# Side-chain changes in a minibinder against the redox-sensing repressor Rex

Target, the transcriptional repressor Rex: MSNQKNNIPRATLKRLPLYYRLVNQLHEKGIDRVNSKTISEALDIDSASIRRDFSYFGELGKKGYGYNVESLLEFFKSKISESDTIKIGLVGVGNLGKALLSYNFSIHDEMVITEAFDIRDDIVGTKVGKVIVNKMEDLQSILKSAELDVVILTTPGSAAQEAADQIVDSGVKGILNFTPTRINVPDDVSVHQIDLGIELQSLLFFMNNLRNSN

Starting binder, 69 residues: SLTVNQIIAAAVYVLTTVAAFNTPEIRRRGREILDELREQLRRSTDNSIEAKLARFLVEAVIEQVDRRQ

Structure prediction before any mutation:
Amino acid sequence: MSNQKNNIPRATLKRLPLYYRLVNQLHEKGIDRVNSKTISEALDIDSASIRRDFSYFGELGKKGYGYNVESLLEFFKSKISESDTIKIGLVGVGNLGKALLSYNFSIHDEMVITEAFDIRDDIVGTKVGKVIVNKMEDLQSILKSAELDVVILTTPGSAAQEAADQIVDSGVKGILNFTPTRINVPDDVSVHQIDLGIELQSLLFFMNNLRNSN
Amino acid sequence: SLTVNQIIAAAVYVLTTVAAFNTPEIRRRGREILDELREQLRRSTDNSIEAKLARFLVEAVIEQVDRRQ
Repeated sequence: MSNQKNNIPRATLKRLPLYYRLVNQLHEKGIDRVNSKTISEALDIDSASIRRDFSYFGELGKKGYGYNVESLLEFFKSKISESDTIKIGLVGVGNLGKALLSYNFSIHDEMVITEAFDIRDDIVGTKVGKVIVNKMEDLQSILKSAELDVVILTTPGSAAQEAADQIVDSGVKGILNFTPTRINVPDDVSVHQIDLGIELQSLLFFMNNLRNSN
Repeated sequence: SLTVNQIIAAAVYVLTTVAAFNTPEIRRRGREILDELREQLRRSTDNSIEAKLARFLVEAVIEQVDRRQ
């Protein structure tokens, strides 16, 4: 069990993602301060509960001035990174990988991508969203310290098994395989394969059969 | 009702189609599909890793479609 701050009630911790999402939206709009009434109206949580929750977050507000949005945002980022979000590594940065990385780091979402890798010289070293793409040679050293829950594998099918072997050797126990190639892994590693071509063909077949079955 | 894997595939299909044929009509149609996928996921109580990925992916693709001009 990770050490959470023991004086923060579980109900307060469960509301953190809602608070973070709102405060992040306010920050993106350039709003510097927010009061409990505004939060209450936005989230449908009574103001007394919000003030109680925020009292556990330290001295973040001044009476009459509300709460500093940037300070709240940094506090929430630190607390979310400690506990519940699924941490993901991404191997392969194509159109799907770029979309995922560009959306990345939303506490309201249940996942965050913290590491990304590719072999192509034109993308290695670039920043996509908030993540810098690393070269594949660094995969094992980075993944051993990253404490990832899952790696998303989106390489070409011909590269899938080699990449999977490196991911497994780094100690990662879960792989989401988006390639068309099935991979062989040890029994203690969980693999879920989503063959996007097959799934799309299955969907189209269902749609055609529903239209024709009358 | 689509399976979670079918939702993932549909979202990726919209992304690749908009990337290839980025017109106002394709973006509009793609966004309508993505809105339906998001609503189905909102109603779902599935908490599997696949469902969490589907929610993340659908939002990511919506953002990409909305950014394109």

The site on Rex was a largely hydrophobic surface. Helices contributed L96, A99, L100, L196, L200 and L203, strands contributed I86, M111, V150, I152 and L176, and loops supplied Y103 and F178. Its polar residues included N95, E110, H192 and E199. Helix 1 of the starting binder lay against target L96, L196, E199 and L200, while helix 3 ran from target H192 past M111 to Y103.

Nothing was tested at the bench: all structures and effects on binding are computational predictions. Each mutant was built on, and compared with, the best design at that point, called the reference.

## 1. Y13V

Y13V left predicted affinity about where it was. The tyrosine, on binder helix 1, rested against target L200, and valine kept that contact. A small hydrophobic side chain apparently served as well as the ring, and the starting design remained the reference.

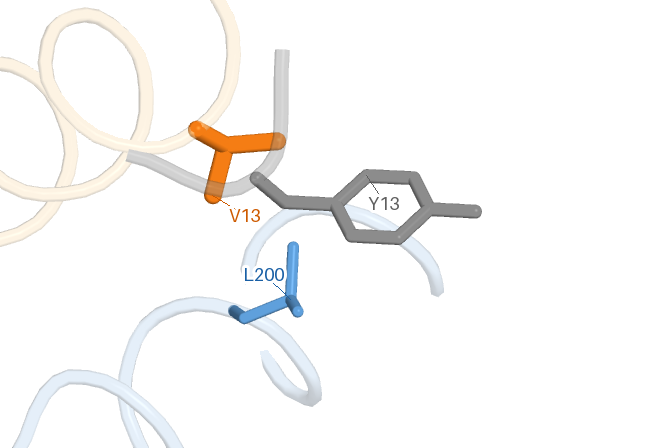
Y13V beside target L200, with the old side chain in gray, the new one in orange and the target in blue. These views use one predicted model apiece and draw its polar contacts as dashes; the discussion ignores those that don't recur across predictions.

## 2. K52R

With K52R, on helix 3, the modelled interaction was essentially unchanged. Lysine had lain against target E110, whereas arginine reached I86 and hydrogen-bonded to the backbone of target D84. Meanwhile, binder R55 lost its salt bridge to E110. The gains and losses may have cancelled, and lysine stayed.

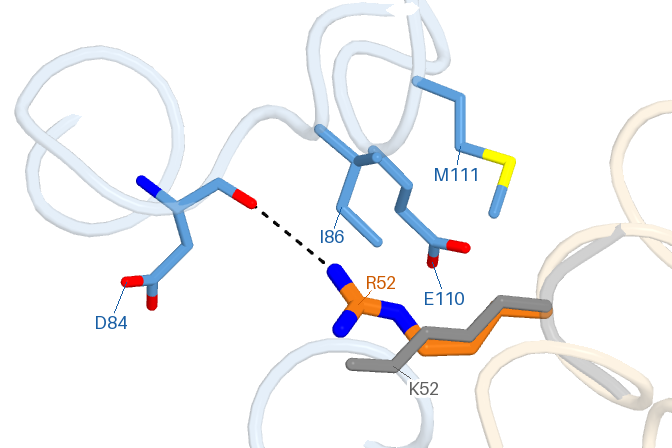
K52R near target D84, I86, E110 and M111, with the old binder overlaid on the new pose.

## 3. A9L

A9L underperformed in silico and was dropped. The helix 1 alanine had sat against target E199. The mutant could not be placed reliably on Rex, so there were no new contacts to interpret, but leucine was plausibly too large for a spot where the two helices came close.

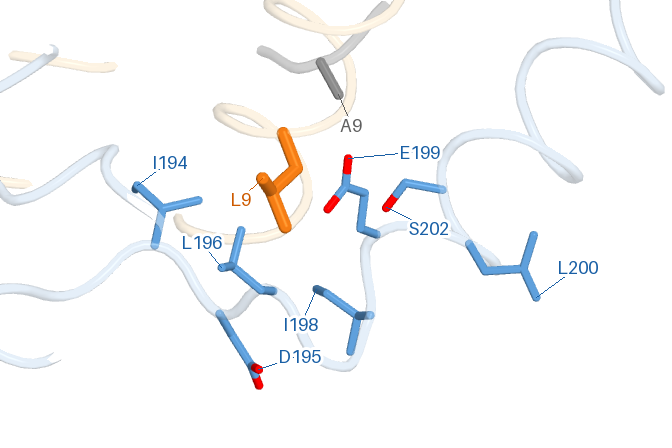
A9L with the surrounding target residues, including L196, E199 and L200.

## 4. K52Y and E59W

Predicted affinity fell when K52Y and E59W were made together on helix 3. In the reference, K52 touched target E110 and E59 touched target Y103; with the two aromatics, the binding geometry became uncertain. Either added bulk or lost charge could have been responsible, at either position. Neither mutation was kept.

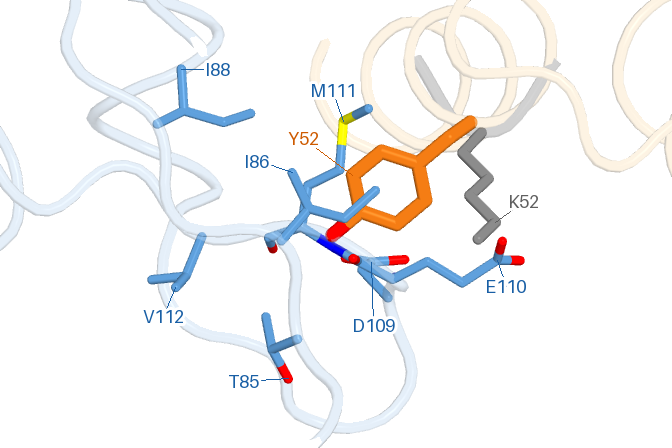
K52Y overlaid on the earlier design's pose, near target I86, E110 and M111.

## 5. A60M

A60M made the modelled interaction far weaker and was discarded. This helix 3 alanine had lain against the ring of target Y103, and the mutant gave no dependable pose. A methyl group lets a helix approach an aromatic ring closely, so the long methionine probably had no room.

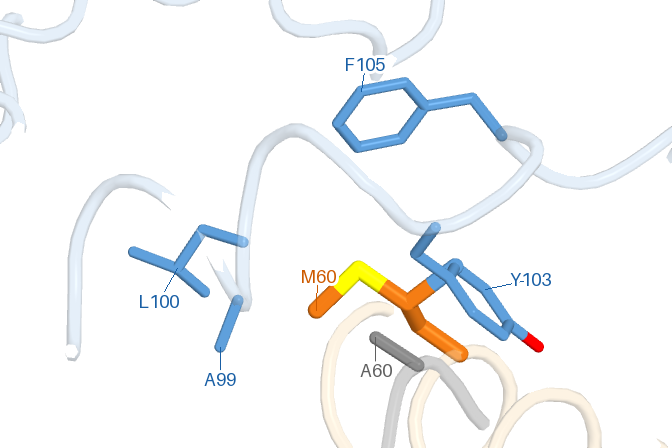
A60M among target A99, L100, Y103 and F105.

## 6. I49F and E50V

The double mutant I49F and E50V outperformed the reference in silico and replaced it. On helix 3, I49 had contacted target L176, while phenylalanine reached a hydrophobic cluster formed by target I86, M111 and V150. V50 stayed against target H192 but gave up the glutamate's hydrogen bond to it. The salt bridge from binder R55 to target E110 also disappeared.

Better burial of nonpolar surface may have outweighed those polar losses, although the contributions of the two mutations could not be separated.

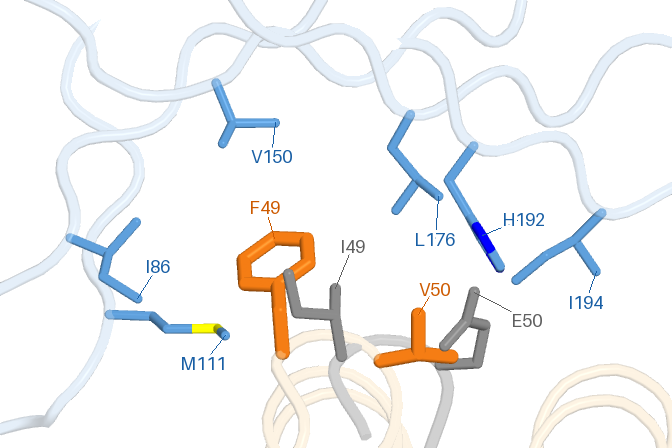
I49F and E50V with target I86, M111, V150, L176, H192 and I194.

## 7. A9G and R67F

Combining A9G with R67F lowered predicted affinity, and both were set aside. Where alanine had been seated on target E199, glycine only grazed L196 and E199. On helix 3, R67 had brushed target S102, and phenylalanine found no lasting partner. Glycine removes a packing methyl group and tends to destabilize helices, which would fit the result, but an unpartnered aromatic could also have contributed.

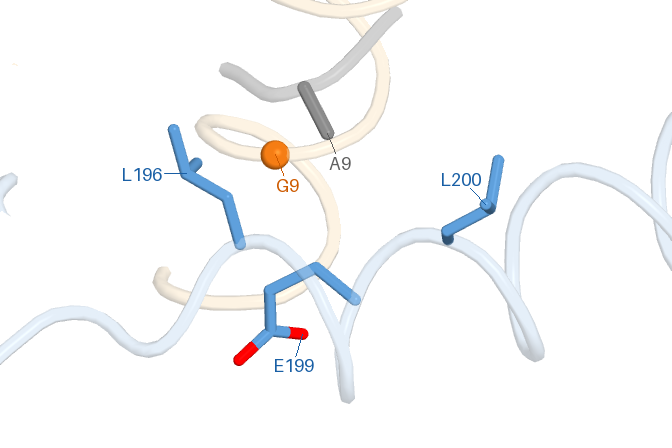
A9G opposite target L196, E199 and L200.

## 8. K52A

K52A made no appreciable difference in silico and was not retained. In this reference, the lysine made only glancing contact with target E110 and M111, as did alanine. Binder R55 came up against target R21, adding a contact but bringing two positive charges together. The lysine side chain seemed to be contributing little.

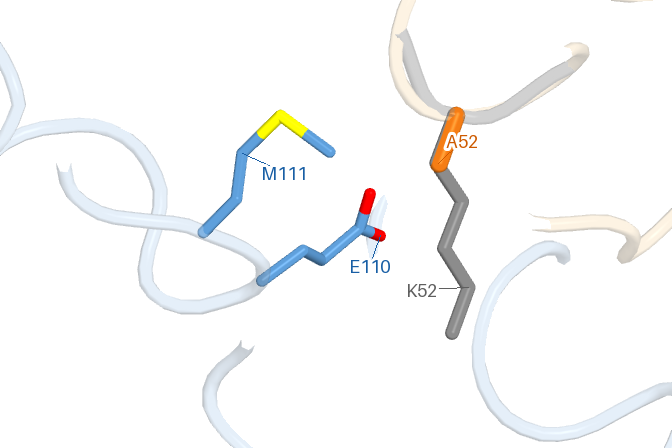
K52A near target E110 and M111, with the old binder superposed on the new pose.

## 9. L53F

Predicted affinity rose with L53F, which became the new reference. The helix 3 leucine had contacted target M111, L176 and F178. Phenylalanine preserved these contacts and extended to target L100 and I152. As the only mutation, it could be credited with the gain, most likely because the ring filled a hydrophobic pocket that leucine had left partly empty.

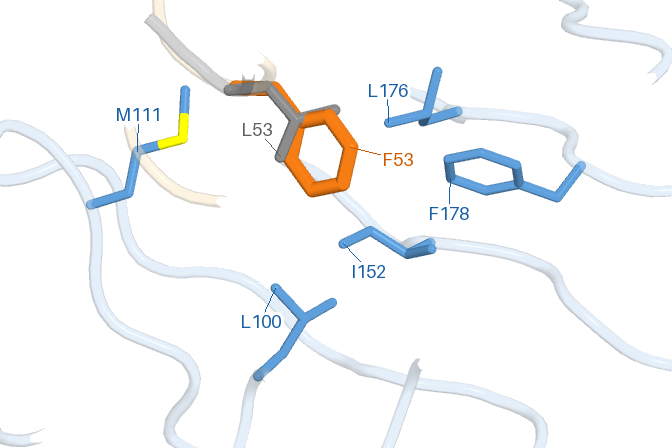
L53F surrounded by target L100, M111, I152, L176 and F178.

## 10. K52R

K52R, now made alongside F49, V50 and F53, left the modelled interaction about as strong as before. Lysine had leaned on target E110. Arginine formed a salt bridge with it, touched target I86 and hydrogen-bonded to the backbone of target D84, while binder R55 approached the like charge of target R21. That repulsion, or the cost of ordering and desolvating arginine, may have offset the added contacts. The reference kept K52.

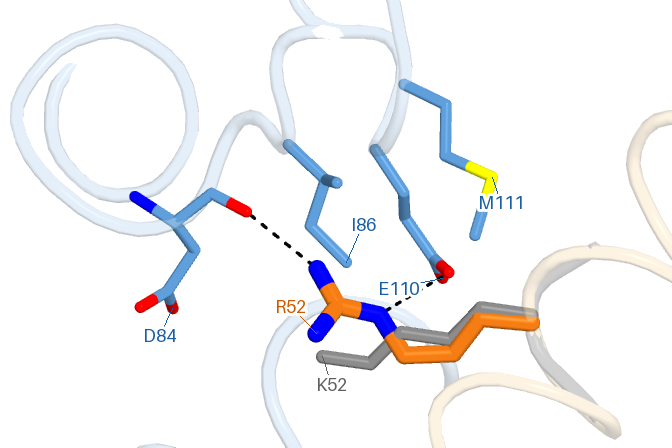
K52R with target D84, I86, E110 and M111, the old binder being overlaid on the new pose.

## 11. T16D

The modelled interaction got stronger with T16D, and the mutation was carried forward. Threonine at this helix 1 position had made no persistent contact with Rex, whereas aspartate hydrogen-bonded to target N95. A carboxylate is a good acceptor for an asparagine amide, making this a likely source of the gain. A salt bridge also appeared between binder K52 and target E110.

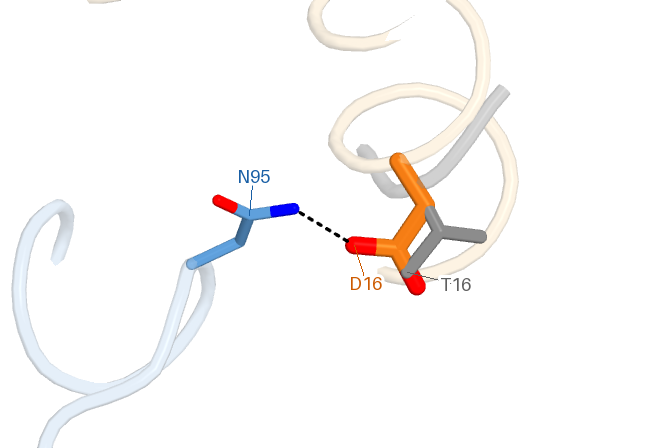
T16D next to target N95.

## 12. F49D and A60G

F49D together with A60G caused a steep fall in predicted affinity, so the reference stood. F49 had nestled among target I86, M111, V150 and L176, but aspartate scarcely reached I86 and M111. A60 had fitted against target L100 and Y103, while glycine only skimmed A99 and Y103. Binder L15 also came away from target A99.

A charge facing a hydrophobic cluster and a glycine within a helix are both plausible liabilities, and this mutant did not show which mattered more.

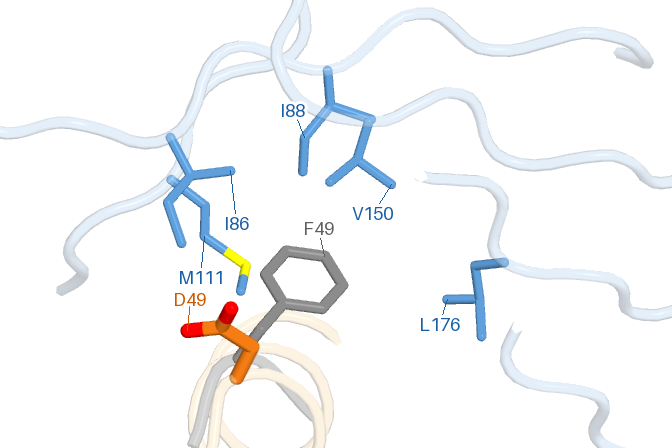
F49D with target I86, I88, M111, V150 and L176.

## 13. Y13D and F53Y

The mutant carrying Y13D and F53Y underperformed badly in silico and was rejected. D13 still touched target L200, and added a hydrogen bond to its backbone and a contact with target E199. Y53 kept most of the phenylalanine's partners but lost target L100. The binder also shifted: its N5 and A9 left target E199, and N5 exchanged a hydrogen bond to target H192 for one to the D195 backbone, also touching I194.

Burying a hydroxyl in the pocket, or placing a carboxylate beside a leucine, may have cost more than the new hydrogen bonds returned. Neither mutation was tried alone.

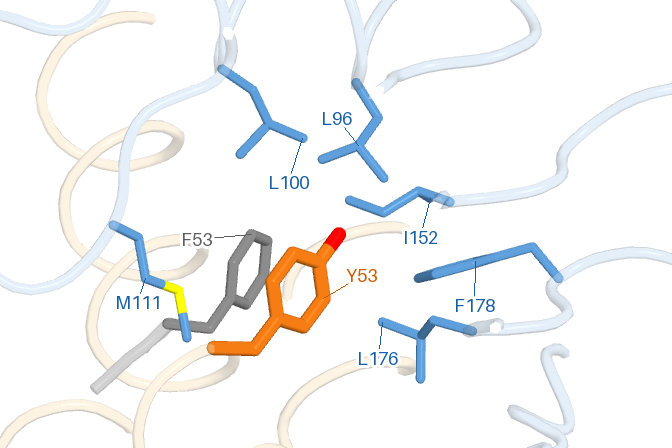
F53Y among target L96, L100, M111, I152, L176 and F178.

## 14. F21E and Q64D

Together, F21E and Q64D raised predicted affinity, and both entered the reference. Binder position 21, in a loop, had no stable contact with Rex as either residue. Position 64, on helix 3, lay against target A99 before and after, and binder F49 lost its contact with target L176. These contacts did not explain the gain or show which mutation produced it.

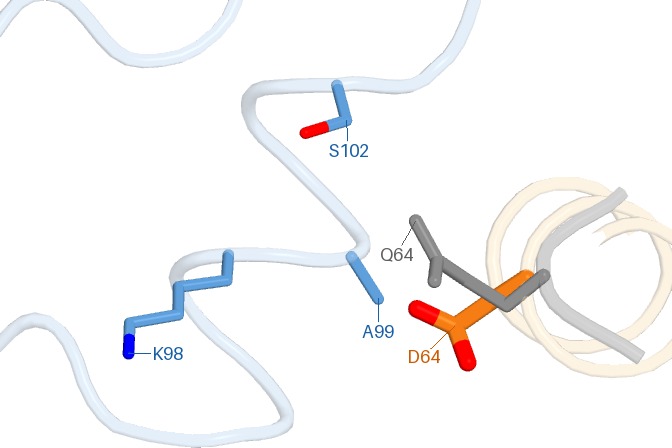
Q64D beside target K98, A99 and S102.

## 15. Y13I and E63H

Y13I paired with E63H performed on a par with the reference in silico, and neither was adopted. Isoleucine took over the tyrosine's contact with target L200, much as valine had. On helix 3, histidine remained against target Y103 but lacked the glutamate's hydrogen bond to the backbone of target N104. Both positions looked tolerant, though opposing effects could not be excluded.

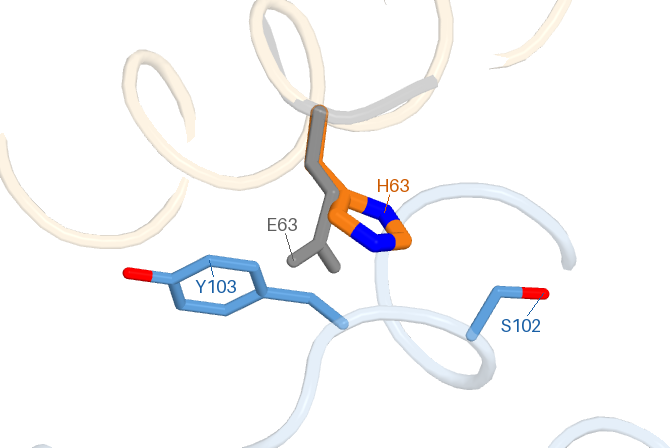
E63H near target S102 and Y103, with the old binder superposed on the new pose.

## 16. L2I

Predicted affinity held steady with L2I. In the loop at the binder's N terminus, leucine and isoleucine both met target L203, suggesting that this hydrophobic contact was insensitive to where the side chain branched. Leucine was kept.

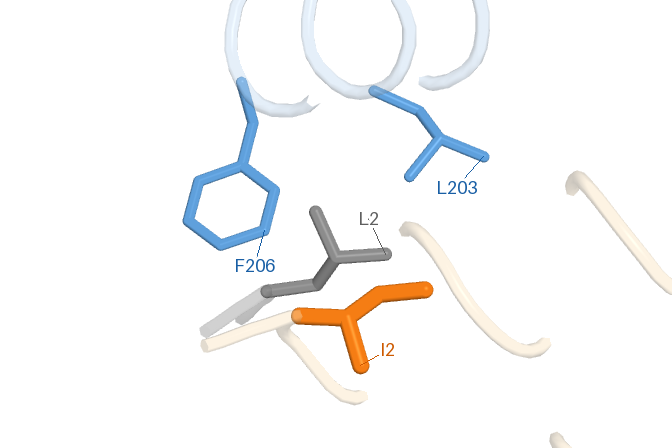
L2I alongside target L203 and F206.

## 17. E63A

E63A had little effect on the modelled interaction, and the reference was unchanged. Alanine still contacted target Y103, but the hydrogen bond to the backbone of target N104 was gone. Taken with the histidine mutant, this suggested that the bond was worth little, perhaps because water could satisfy both groups equally well.

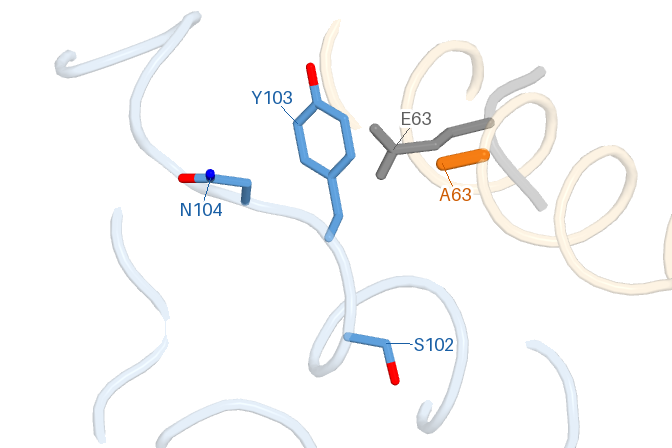
E63A with target S102, Y103 and N104.

## 18. N5E

N5E roughly matched the reference in silico and was not taken up. The helix 1 asparagine had rested on target E199. Glutamate did so too, while also touching target I194 and hydrogen-bonding to H192, but binder I8 lost its own contact with I194. That loss, or the nearby negative charge of E199, may have balanced the new bond.

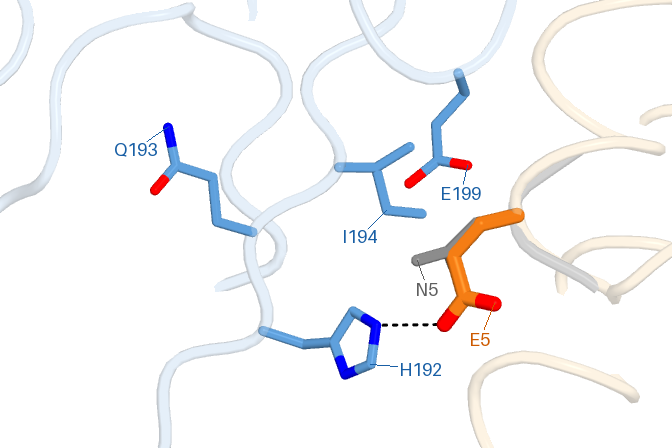
N5E among target H192, Q193, I194 and E199.

## The final design and what Rex wants from a binder

The best design was mutant 14, which carried T16D, F21E, I49F, E50V, L53F and Q64D. It far outperformed the starting binder in silico, and its interface was predicted with confidence.

Final sequence: SLTVNQIIAAAVYVLDTVAAENTPEIRRRGREILDELREQLRRSTDNSFVAKFARFLVEAVIEDVDRRQ

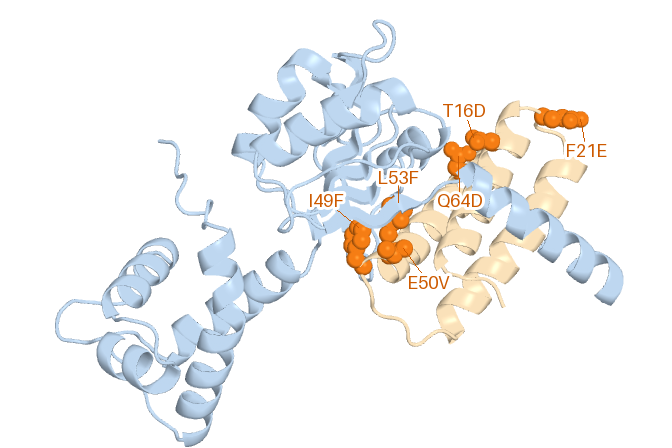
The final complex, with Rex in pale blue, the binder in pale orange and the side chains that differ from the start as orange spheres.

The predictions favored an aromatic face on binder helix 3. The clearest case was F53, in the pocket formed by target L100, M111, I152, L176 and F178. Binder F49, against target I86, M111 and V150, was favored in combination with V50. Binder F56 and L57, with I8, V12 and L15 on helix 1, extended this hydrophobic face, although they were never varied.

Alanine was preferred at binder positions 9 and 60, facing target E199 and Y103 respectively. Larger side chains lowered predicted affinity at both, as did the double mutants containing glycine. Among polar changes, the predictions favored aspartate at position 16, within reach of target N95, and the pairing of E21 with D64, for reasons the contacts left open.

Other binder positions were more permissive. Position 13 accepted tyrosine, valine or isoleucine against target L200, and position 2 accepted leucine or isoleucine. Extra hydrogen bonds from positions 5 and 52 brought no predicted benefit, and the one from position 63 was dispensable.

The predictions argued most directly against bulk at positions 9 and 60. On the less certain evidence of double mutants, they also disfavored aromatics at 52 and 59 together, aspartate at 13 or 49, and a hydroxyl on the ring at 53.